Interviewer: The target is a nitroreductase domain-containing protein from Fibrobacter: MKLKTFLALALACCTFAFATAKPELAKTIKFDAPPKALKTDVMDALQNRKSAQGFTEKVVSYKEIGNILWAANGINRPETGHRTAPSALNKQDVDLYVFTTQAAYKYDPKAHAMNLVVEGDNRALFTERMKTPVIILLVSDVSKFTRGDAESQKMTGAMDAGIVSENISIYCAGAKIDTRVRASMDKTGLQKLLGLNEKQIPMLNHAVGYEK

The starting binder is a nanobody: EVQLLESGGGEVQPGGSLRLSCAASGFTLKFNFVSWYRQAPGKQREWVSTILVMDGTEYAESVKGRFTISRDNAKNTLYLQMSSLRAEDTAVYYCAKPEKNNLVGFKKASDMAYWGQGTLVTVKP

In silico complex, binder last:
Amino acid sequence: MKLKTFLALALACCTFAFATAKPELAKTIKFDAPPKALKTDVMDALQNRKSAQGFTEKVVSYKEIGNILWAANGINRPETGHRTAPSALNKQDVDLYVFTTQAAYKYDPKAHAMNLVVEGDNRALFTERMKTPVIILLVSDVSKFTRGDAESQKMTGAMDAGIVSENISIYCAGAKIDTRVRASMDKTGLQKLLGLNEKQIPMLNHAVGYEK
Amino acid sequence: EVQLLESGGGEVQPGGSLRLSCAASGFTLKFNFVSWYRQAPGKQREWVSTILVMDGTEYAESVKGRFTISRDNAKNTLYLQMSSLRAEDTAVYYCAKPEKNNLVGFKKASDMAYWGQGTLVTVKP
Repeated sequence: MKLKTFLALALACCTFAFATAKPELAKTIKFDAPPKALKTDVMDALQNRKSAQGFTEKVVSYKEIGNILWAANGINRPETGHRTAPSALNKQDVDLYVFTTQAAYKYDPKAHAMNLVVEGDNRALFTERMKTPVIILLVSDVSKFTRGDAESQKMTGAMDAGIVSENISIYCAGAKIDTRVRASMDKTGLQKLLGLNEKQIPMLNHAVGYEK
Repeated sequence: EVQLLESGGGEVQPGGSLRLSCAASGFTLKFNFVSWYRQAPGKQREWVSTILVMDGTEYAESVKGRFTISRDNAKNTLYLQMSSLRAEDTAVYYCAKPEKNNLVGFKKASDMAYWGQGTLVTVKP
């Protein structure tokens, strides 16, 4: 009997050799619109923001991931394509990648979705000491800048990544989600894994989860 | 179930060319690392080449410039184009997949979880 992947095959009624076809990962995970409000206000989020010291294995839902991605660098003015994070000359240089135990994904702000990039757990590339359910990678595409030398453009990209990162930190504080930002990671390995060129620079990463 | 099926082996003169195919099923080739290995008589399996996602490729030093790995995502099929073949390229060629993609471990035969049955390439002396 050929048992494959799909829940429709759950009609197998025999206790015998239930073939466990591992479902294929969805190629696209579409997110619901972000909430209109949180119960906390911005001053509460600022008061409570902190860097997480460790994480439990509690799952971070796709709904929560989608809300974090939108807060980080989503489109908040659909008519013009402007983002929740400002960027130098509105170049919108910062891309977001989500690393889970199962795969890495790339955020698509226009679709408010994330698209599968590679199956597998590559969180080791962040030199991770914490057991973190989700890591969000911030990559600046400095090729979008038309001014300055290479070093100046890297600095501009790092500033833009810092702005996106603080949106993550404040949103998570307001949403009662724990996070810690780091710059430490295997940048060359991440570029190779994700098919990035030398001007697409991993700048920061956020561990995301729950301390308790 | 993950399955890998190699084809395209045969006999060839030195300096000749062959193209190997690896038909993949049970996973989507586009989102996974898949490798070519080879095993010469009396030797251990040797890493030859890996295709990464997003067109990344890696080659063993002994085959750089002569072999080209590629894929057809619509057919879920991996290829190895071999040219300038030498007697030392004589081996059974395998495609292989790890259980989980890991950029650090894709060059180690011991980290591969799935193997094809292999296809023989013979380069005449």

Where do they meet?

Designer: The nanobody's CDR1 loop lies against a target strand, Leu116 to Glu119. CDR2 and CDR3 reach both that strand and a target helix carrying Gly189, Lys192 and Leu193. Numbering is sequential along each chain, without an antibody scheme. All structures and outcomes here are computed predictions, untested by experiment.

Interviewer: What happens on changing the binder's phenylalanine 31 to methionine?

Designer: Phe31 rests against target Lys27, Leu116 and Val117, and its backbone hydrogen-bonds to that of Glu119. Computed binding goes down sharply, and the model cannot place the candidate reliably. A flexible chain may be a poor substitute for the flat ring.

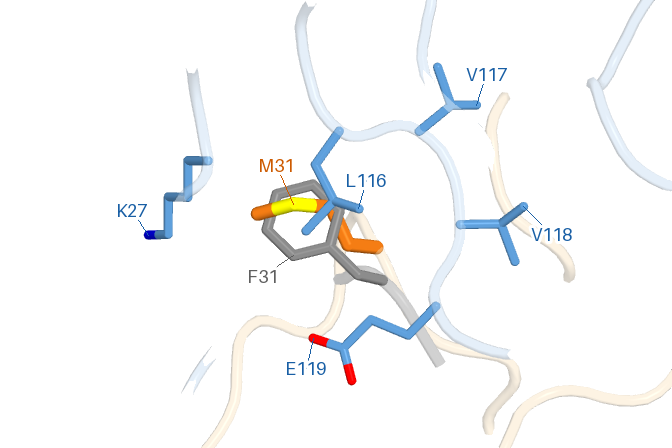
Phenylalanine 31 to methionine near target Lys27 and Leu116, with the old side chain gray, the new one orange and target residues blue. Each close-up shows one of several predicted models, with close polar atoms joined by dashes; some don't hold up in repeat predictions, and the text doesn't count them.

Interviewer: How about valine 53 to tryptophan with asparagine 101 to histidine?

Designer: Both old residues touch target Val118, and Asn101 also hydrogen-bonds with target Glu119 and Asn122. The pair is predicted to be very damaging. No dependable complex emerges; crowding around Val118 is plausible, but either change could be responsible.

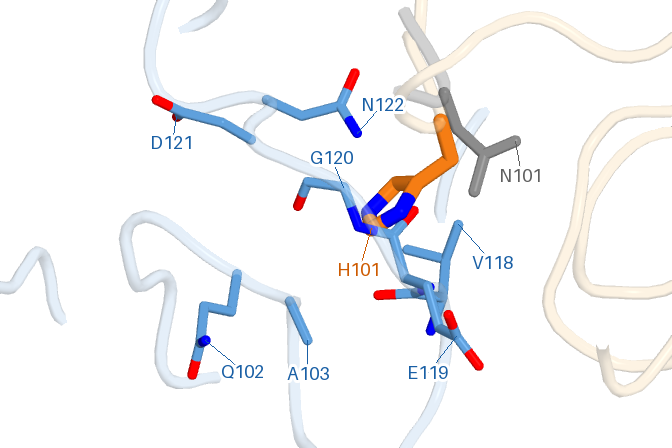
Asparagine 101 to histidine, overlaid on the parent's pose, near target Val118, Glu119 and Asn122.

Interviewer: And valine 104 to tyrosine, in CDR3?

Designer: Val104 has no consistent contact with the target. This change is expected to enhance affinity, and it enters the parent sequence, the best so far, on which further candidates are built. Tyr104 lies against target Leu125 and hydrogen-bonds to Asp186, so its length and hydroxyl probably engage surface that valine cannot reach.

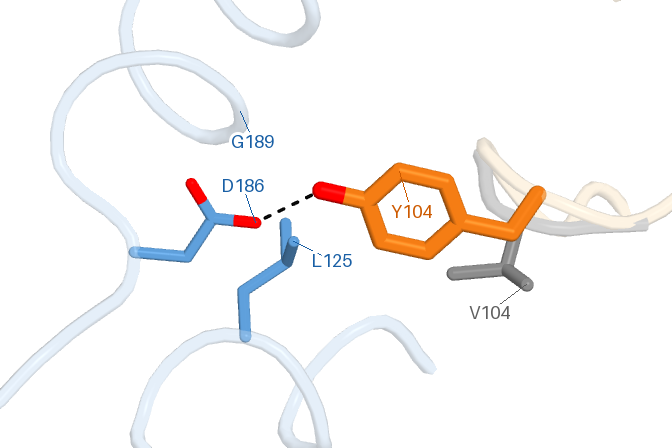
Valine 104 to tyrosine, with target Leu125, Asp186 and Gly189.

Interviewer: What of phenylalanine 33 to tryptophan plus leucine 52 to glutamate?

Designer: Both face the target helix, Phe33 touching Leu193 as well as the strand's Val118, and Leu52 touching Lys192. This candidate is far less likely to bind, by the model. Its placement is uncertain, though a larger ring or a charge replacing nonpolar contact could disturb the fit.

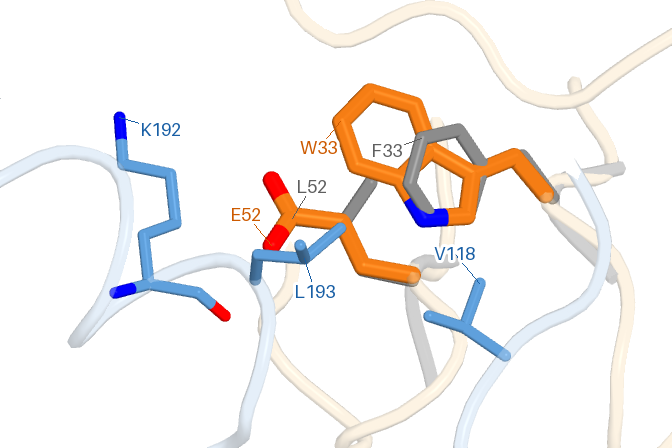
Phenylalanine 33 to tryptophan and leucine 52 to glutamate, overlaid on the parent's pose, near target Val118, Lys192 and Leu193.

Interviewer: Suppose we take phenylalanine 31 to tyrosine and valine 53 to phenylalanine?

Designer: Both sit on the target strand, Phe31 by Leu116 and Val117, Val53 on Val118. Together the changes are expected to reduce affinity greatly, and no convincing arrangement is found. Each adds bulk, so space may be tight at one or both positions.

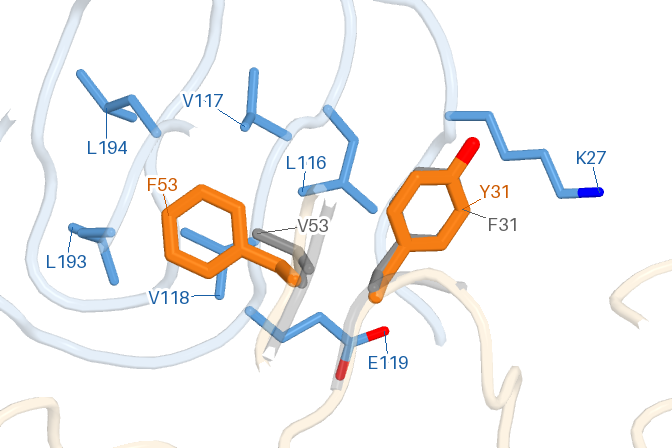
Phenylalanine 31 to tyrosine and valine 53 to phenylalanine, overlaid on the parent's pose, along target Leu116 to Glu119.

Interviewer: What about leucine 52 to tyrosine with asparagine 101 to arginine?

Designer: Leu52 leans on target Lys192, while Asn101 touches target Val118 and hydrogen-bonds to the Glu119 backbone. The prediction is strongly deleterious, with no trustworthy geometry to inspect. Arginine may be too long to replace that bond, or tyrosine may fit badly.

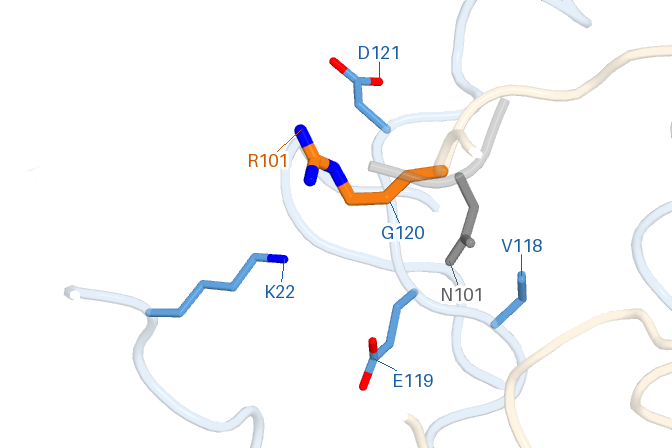
Asparagine 101 to arginine, with target Lys22, Val118 and Glu119.

Interviewer: And phenylalanine 31 to threonine alone?

Designer: That replaces the ring lying on target Lys27, Leu116 and Val117. Computed binding drops steeply, and the binder has no settled position. Threonine generally suits strands, but is probably too small and polar to cover this patch.

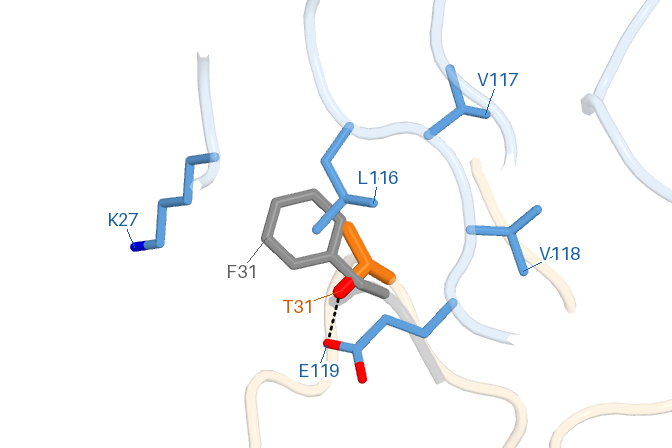
Phenylalanine 31 to threonine, beside target Lys27, Leu116 and Val117.

Interviewer: How does phenylalanine 31 to aspartate fare with glutamate 99 to aspartate?

Designer: Phe31 covers that same patch, and in the current parent CDR3's Glu99 forms a salt bridge with target Lys22. The combination is predicted to be severely damaging. The model offers no reliable complex, but burying a charge at 31 could be costly, and a shorter acid at 99 might miss the lysine.

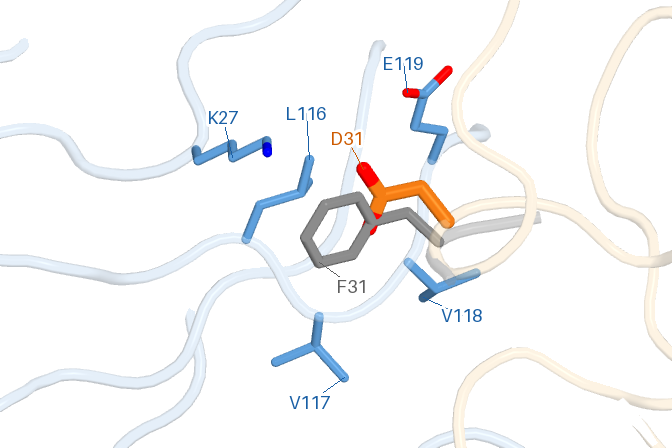
Phenylalanine 31 to aspartate, overlaid on the parent's pose, near target Lys27, Leu116 and Val117.

Interviewer: What comes of methionine 54 to glutamine and leucine 103 to tyrosine?

Designer: Met54, in CDR2, touches target Gly195; Leu103, in CDR3, touches target Gly189 and Lys192. Computed binding goes up, and both changes join the parent sequence. Gln54 stays on Gly195. Tyr103 keeps leucine's contacts and adds target Leu125, Leu193 and a backbone hydrogen bond to Asn122, while binder Tyr104 gains target Ala124. Broader nonpolar coverage may explain the gain, though neither change is isolated.

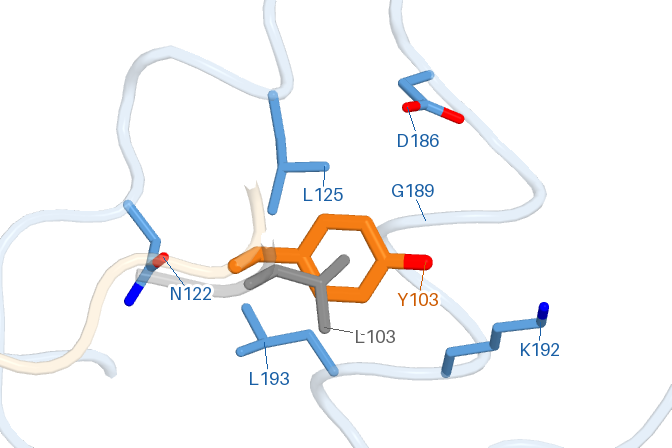
Leucine 103 to tyrosine, among target Asn122, Leu125, Lys192 and Leu193.

Interviewer: What if we change tyrosine 103 to asparagine?

Designer: Tyr103 spans target Leu125 and the helix around Leu193. Asparagine is expected to reduce affinity. It still touches target Gly189 and Lys192 and hydrogen-bonds to the Gly189 backbone, but loses both leucines and Asn122, and contacts elsewhere slip too. The new polar bond apparently cannot repay the lost packing.

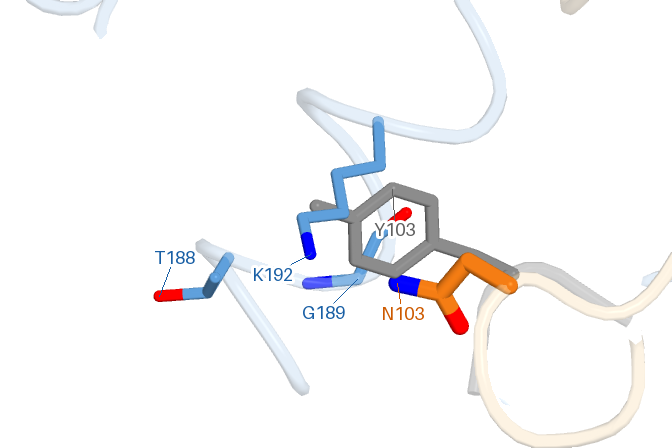
Tyrosine 103 to asparagine, with the parent overlaid on the candidate's pose, near target Thr188, Gly189 and Lys192.

Interviewer: And phenylalanine 31 to alanine with asparagine 101 to leucine?

Designer: Both old residues lie on the target strand and hydrogen-bond to the Glu119 backbone. By the model, binding becomes much less likely. Ala31 keeps its backbone bond but loses target Lys27 and Val117, while Leu101, lacking an amide side chain, only grazes the target. This suggests that backbone pairing needs support from the side chains, although the two changes cannot be separated.

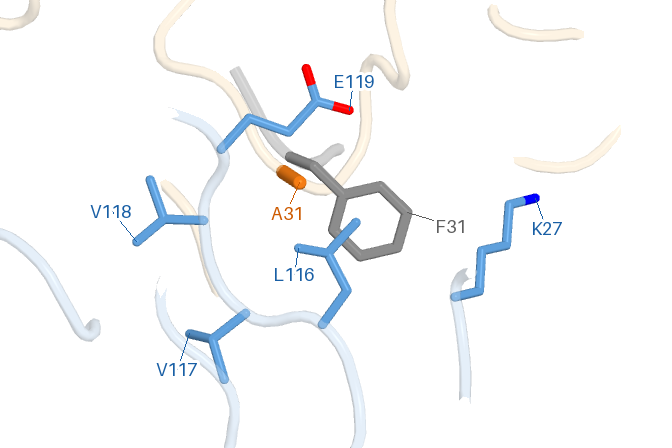
Phenylalanine 31 to alanine, with target Lys27 and Leu116 to Glu119.

Interviewer: How about threonine 28 to arginine and lysine 30 to glutamate?

Designer: These CDR1 residues only brush the target, Thr28 at Glu24 and Lys27, Lys30 at Val117. The pair is predicted to be beneficial and is carried forward. Arg28 forms salt bridges with target Glu24 and Glu119 and hydrogen-bonds to the Leu25 backbone; Glu30 skims target Lys27 and Val117. Better charge matching is the likely reason, and either change may contribute.

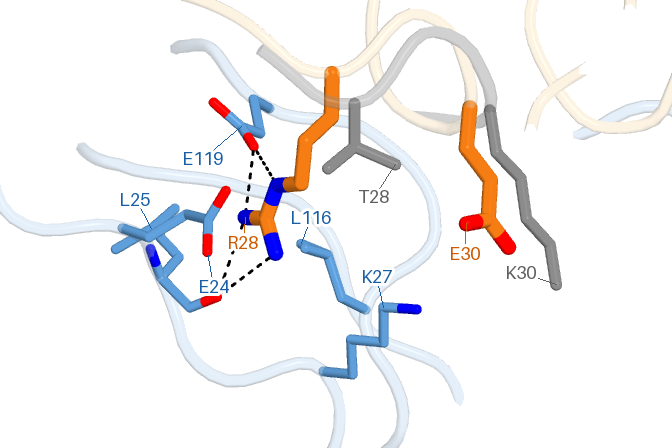
Threonine 28 to arginine and lysine 30 to glutamate, near target Glu24, Lys27 and Glu119.

Interviewer: What does tyrosine 103 to proline do?

Designer: In this parent, Tyr103 touches target Leu125, Gly189 and Lys192, and its backbone bonds to Asn122. Proline is predicted to be advantageous, so the parent sequence takes it. Pro103 loses that bond but keeps the packing and adds target Leu193. Elsewhere, binder Asn32 gains a hydrogen bond to target Glu119, and other contacts shift. Proline may supply nonpolar contact while stiffening the loop.

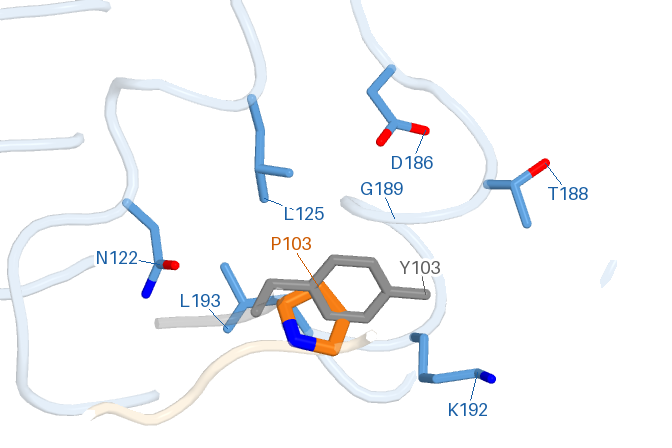
Tyrosine 103 to proline, among target Leu125, Gly189, Lys192 and Leu193.

Interviewer: Consider leucine 52 to glutamate with valine 53 to isoleucine.

Designer: Leu52 rests on target Lys192, and Val53 now on target Val118 and Leu194. Computed binding goes far down. Yet Glu52 forms a salt bridge with Lys192 and Ile53 adds target Leu193, while binder Gln54 loses target Val117. These contacts do not explain so large a fall.

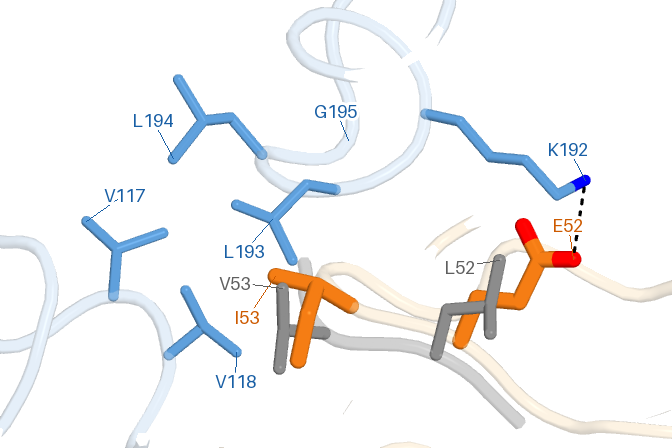
Leucine 52 to glutamate and valine 53 to isoleucine, near target Val118, Lys192 and Leu194.

Interviewer: And glutamine 54 to aspartate?

Designer: Gln54 now lies against target Val117. The candidate is less likely to bind, by the model. Asp54 leaves Val117 and hardly reaches target Gly195, perhaps because a short, charged side chain suits this nonpolar edge poorly.

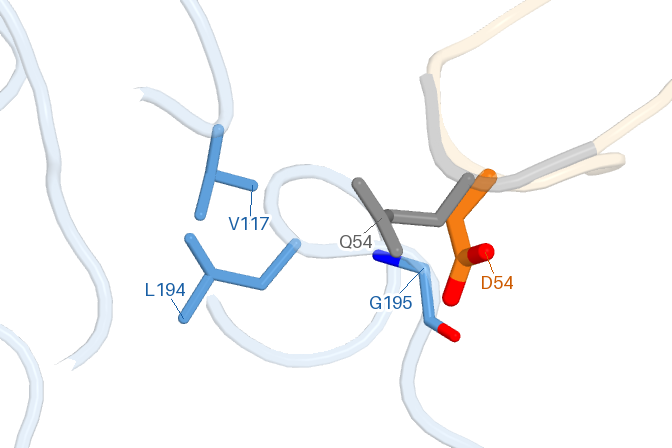
Glutamine 54 to aspartate, with target Val117, Leu194 and Gly195.

Interviewer: What about glutamate 30 to aspartate with asparagine 32 to arginine?

Designer: In this parent, Glu30 makes a salt bridge with target Lys27, and Asn32 hydrogen-bonds to target Glu119. The changes are expected to reduce affinity substantially. The shorter Asp30 loses its bridge, while Arg32 forms one with Glu119. That may be a poor trade, since binder Arg28 already pairs with Glu119 in the parent.

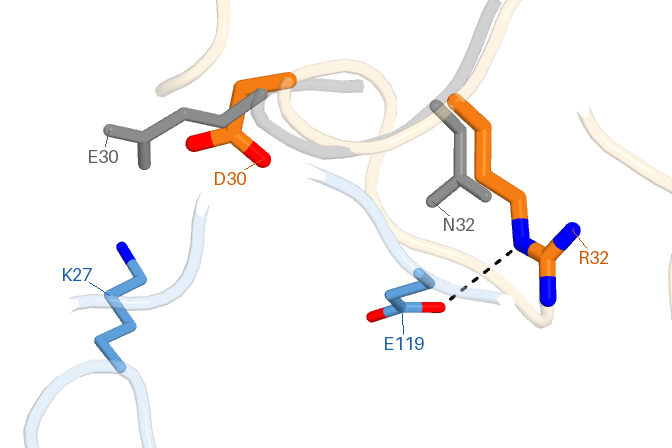
Glutamate 30 to aspartate and asparagine 32 to arginine, with target Lys27 and Glu119.

Interviewer: Which candidate comes out best overall?

Designer: The one carrying Arg28, Glu30, Gln54, Pro103 and Tyr104. Its interface is confidently modelled, and its computed binding is far above the starting binder's. Its sequence is: EVQLLESGGGEVQPGGSLRLSCAASGFRLEFNFVSWYRQAPGKQREWVSTILVQDGTEYAESVKGRFTISRDNAKNTLYLQMSSLRAEDTAVYYCAKPEKNNPYGFKKASDMAYWGQGTLVTVKP

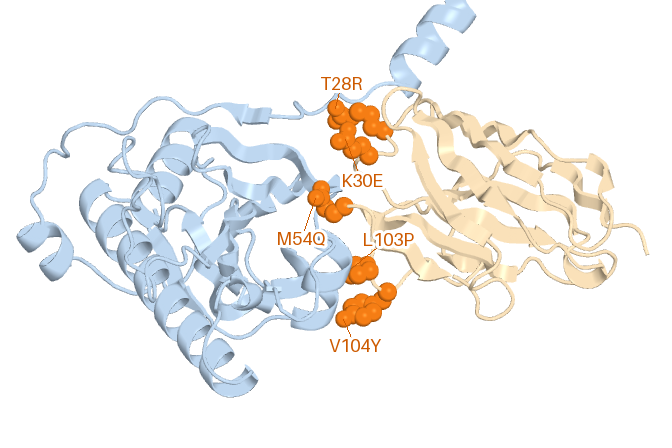
The whole final complex, with the target pale blue, the binder pale orange and side chains that differ from the start as orange spheres.

Interviewer: So what does this target want from a binder?

Designer: Along the target strand, the predictions favor Phe31 for ring packing and backbone pairing, with the small amides Asn32 and Asn101 bonding to target Glu119. Nearby they favor long, complementary charges: Arg28 for target Glu24 and Glu119, and Glu30 for target Lys27. Toward the helix, they favor nonpolar Phe33, Leu52, Val53 and Pro103 on the binder, with neutral Gln54 alongside, Tyr104 reaching target Asp186, and the unchanged Glu58 pairing with target Lys192.

They disfavor replacing Phe31, or putting aspartate at 54 or asparagine at 103. Candidates with larger residues at 32, 33, 53 or 101, or with glutamate or tyrosine at 52, also fare badly, though that evidence comes only from paired changes. A new salt bridge or hydrogen bond does not by itself ensure better predicted binding.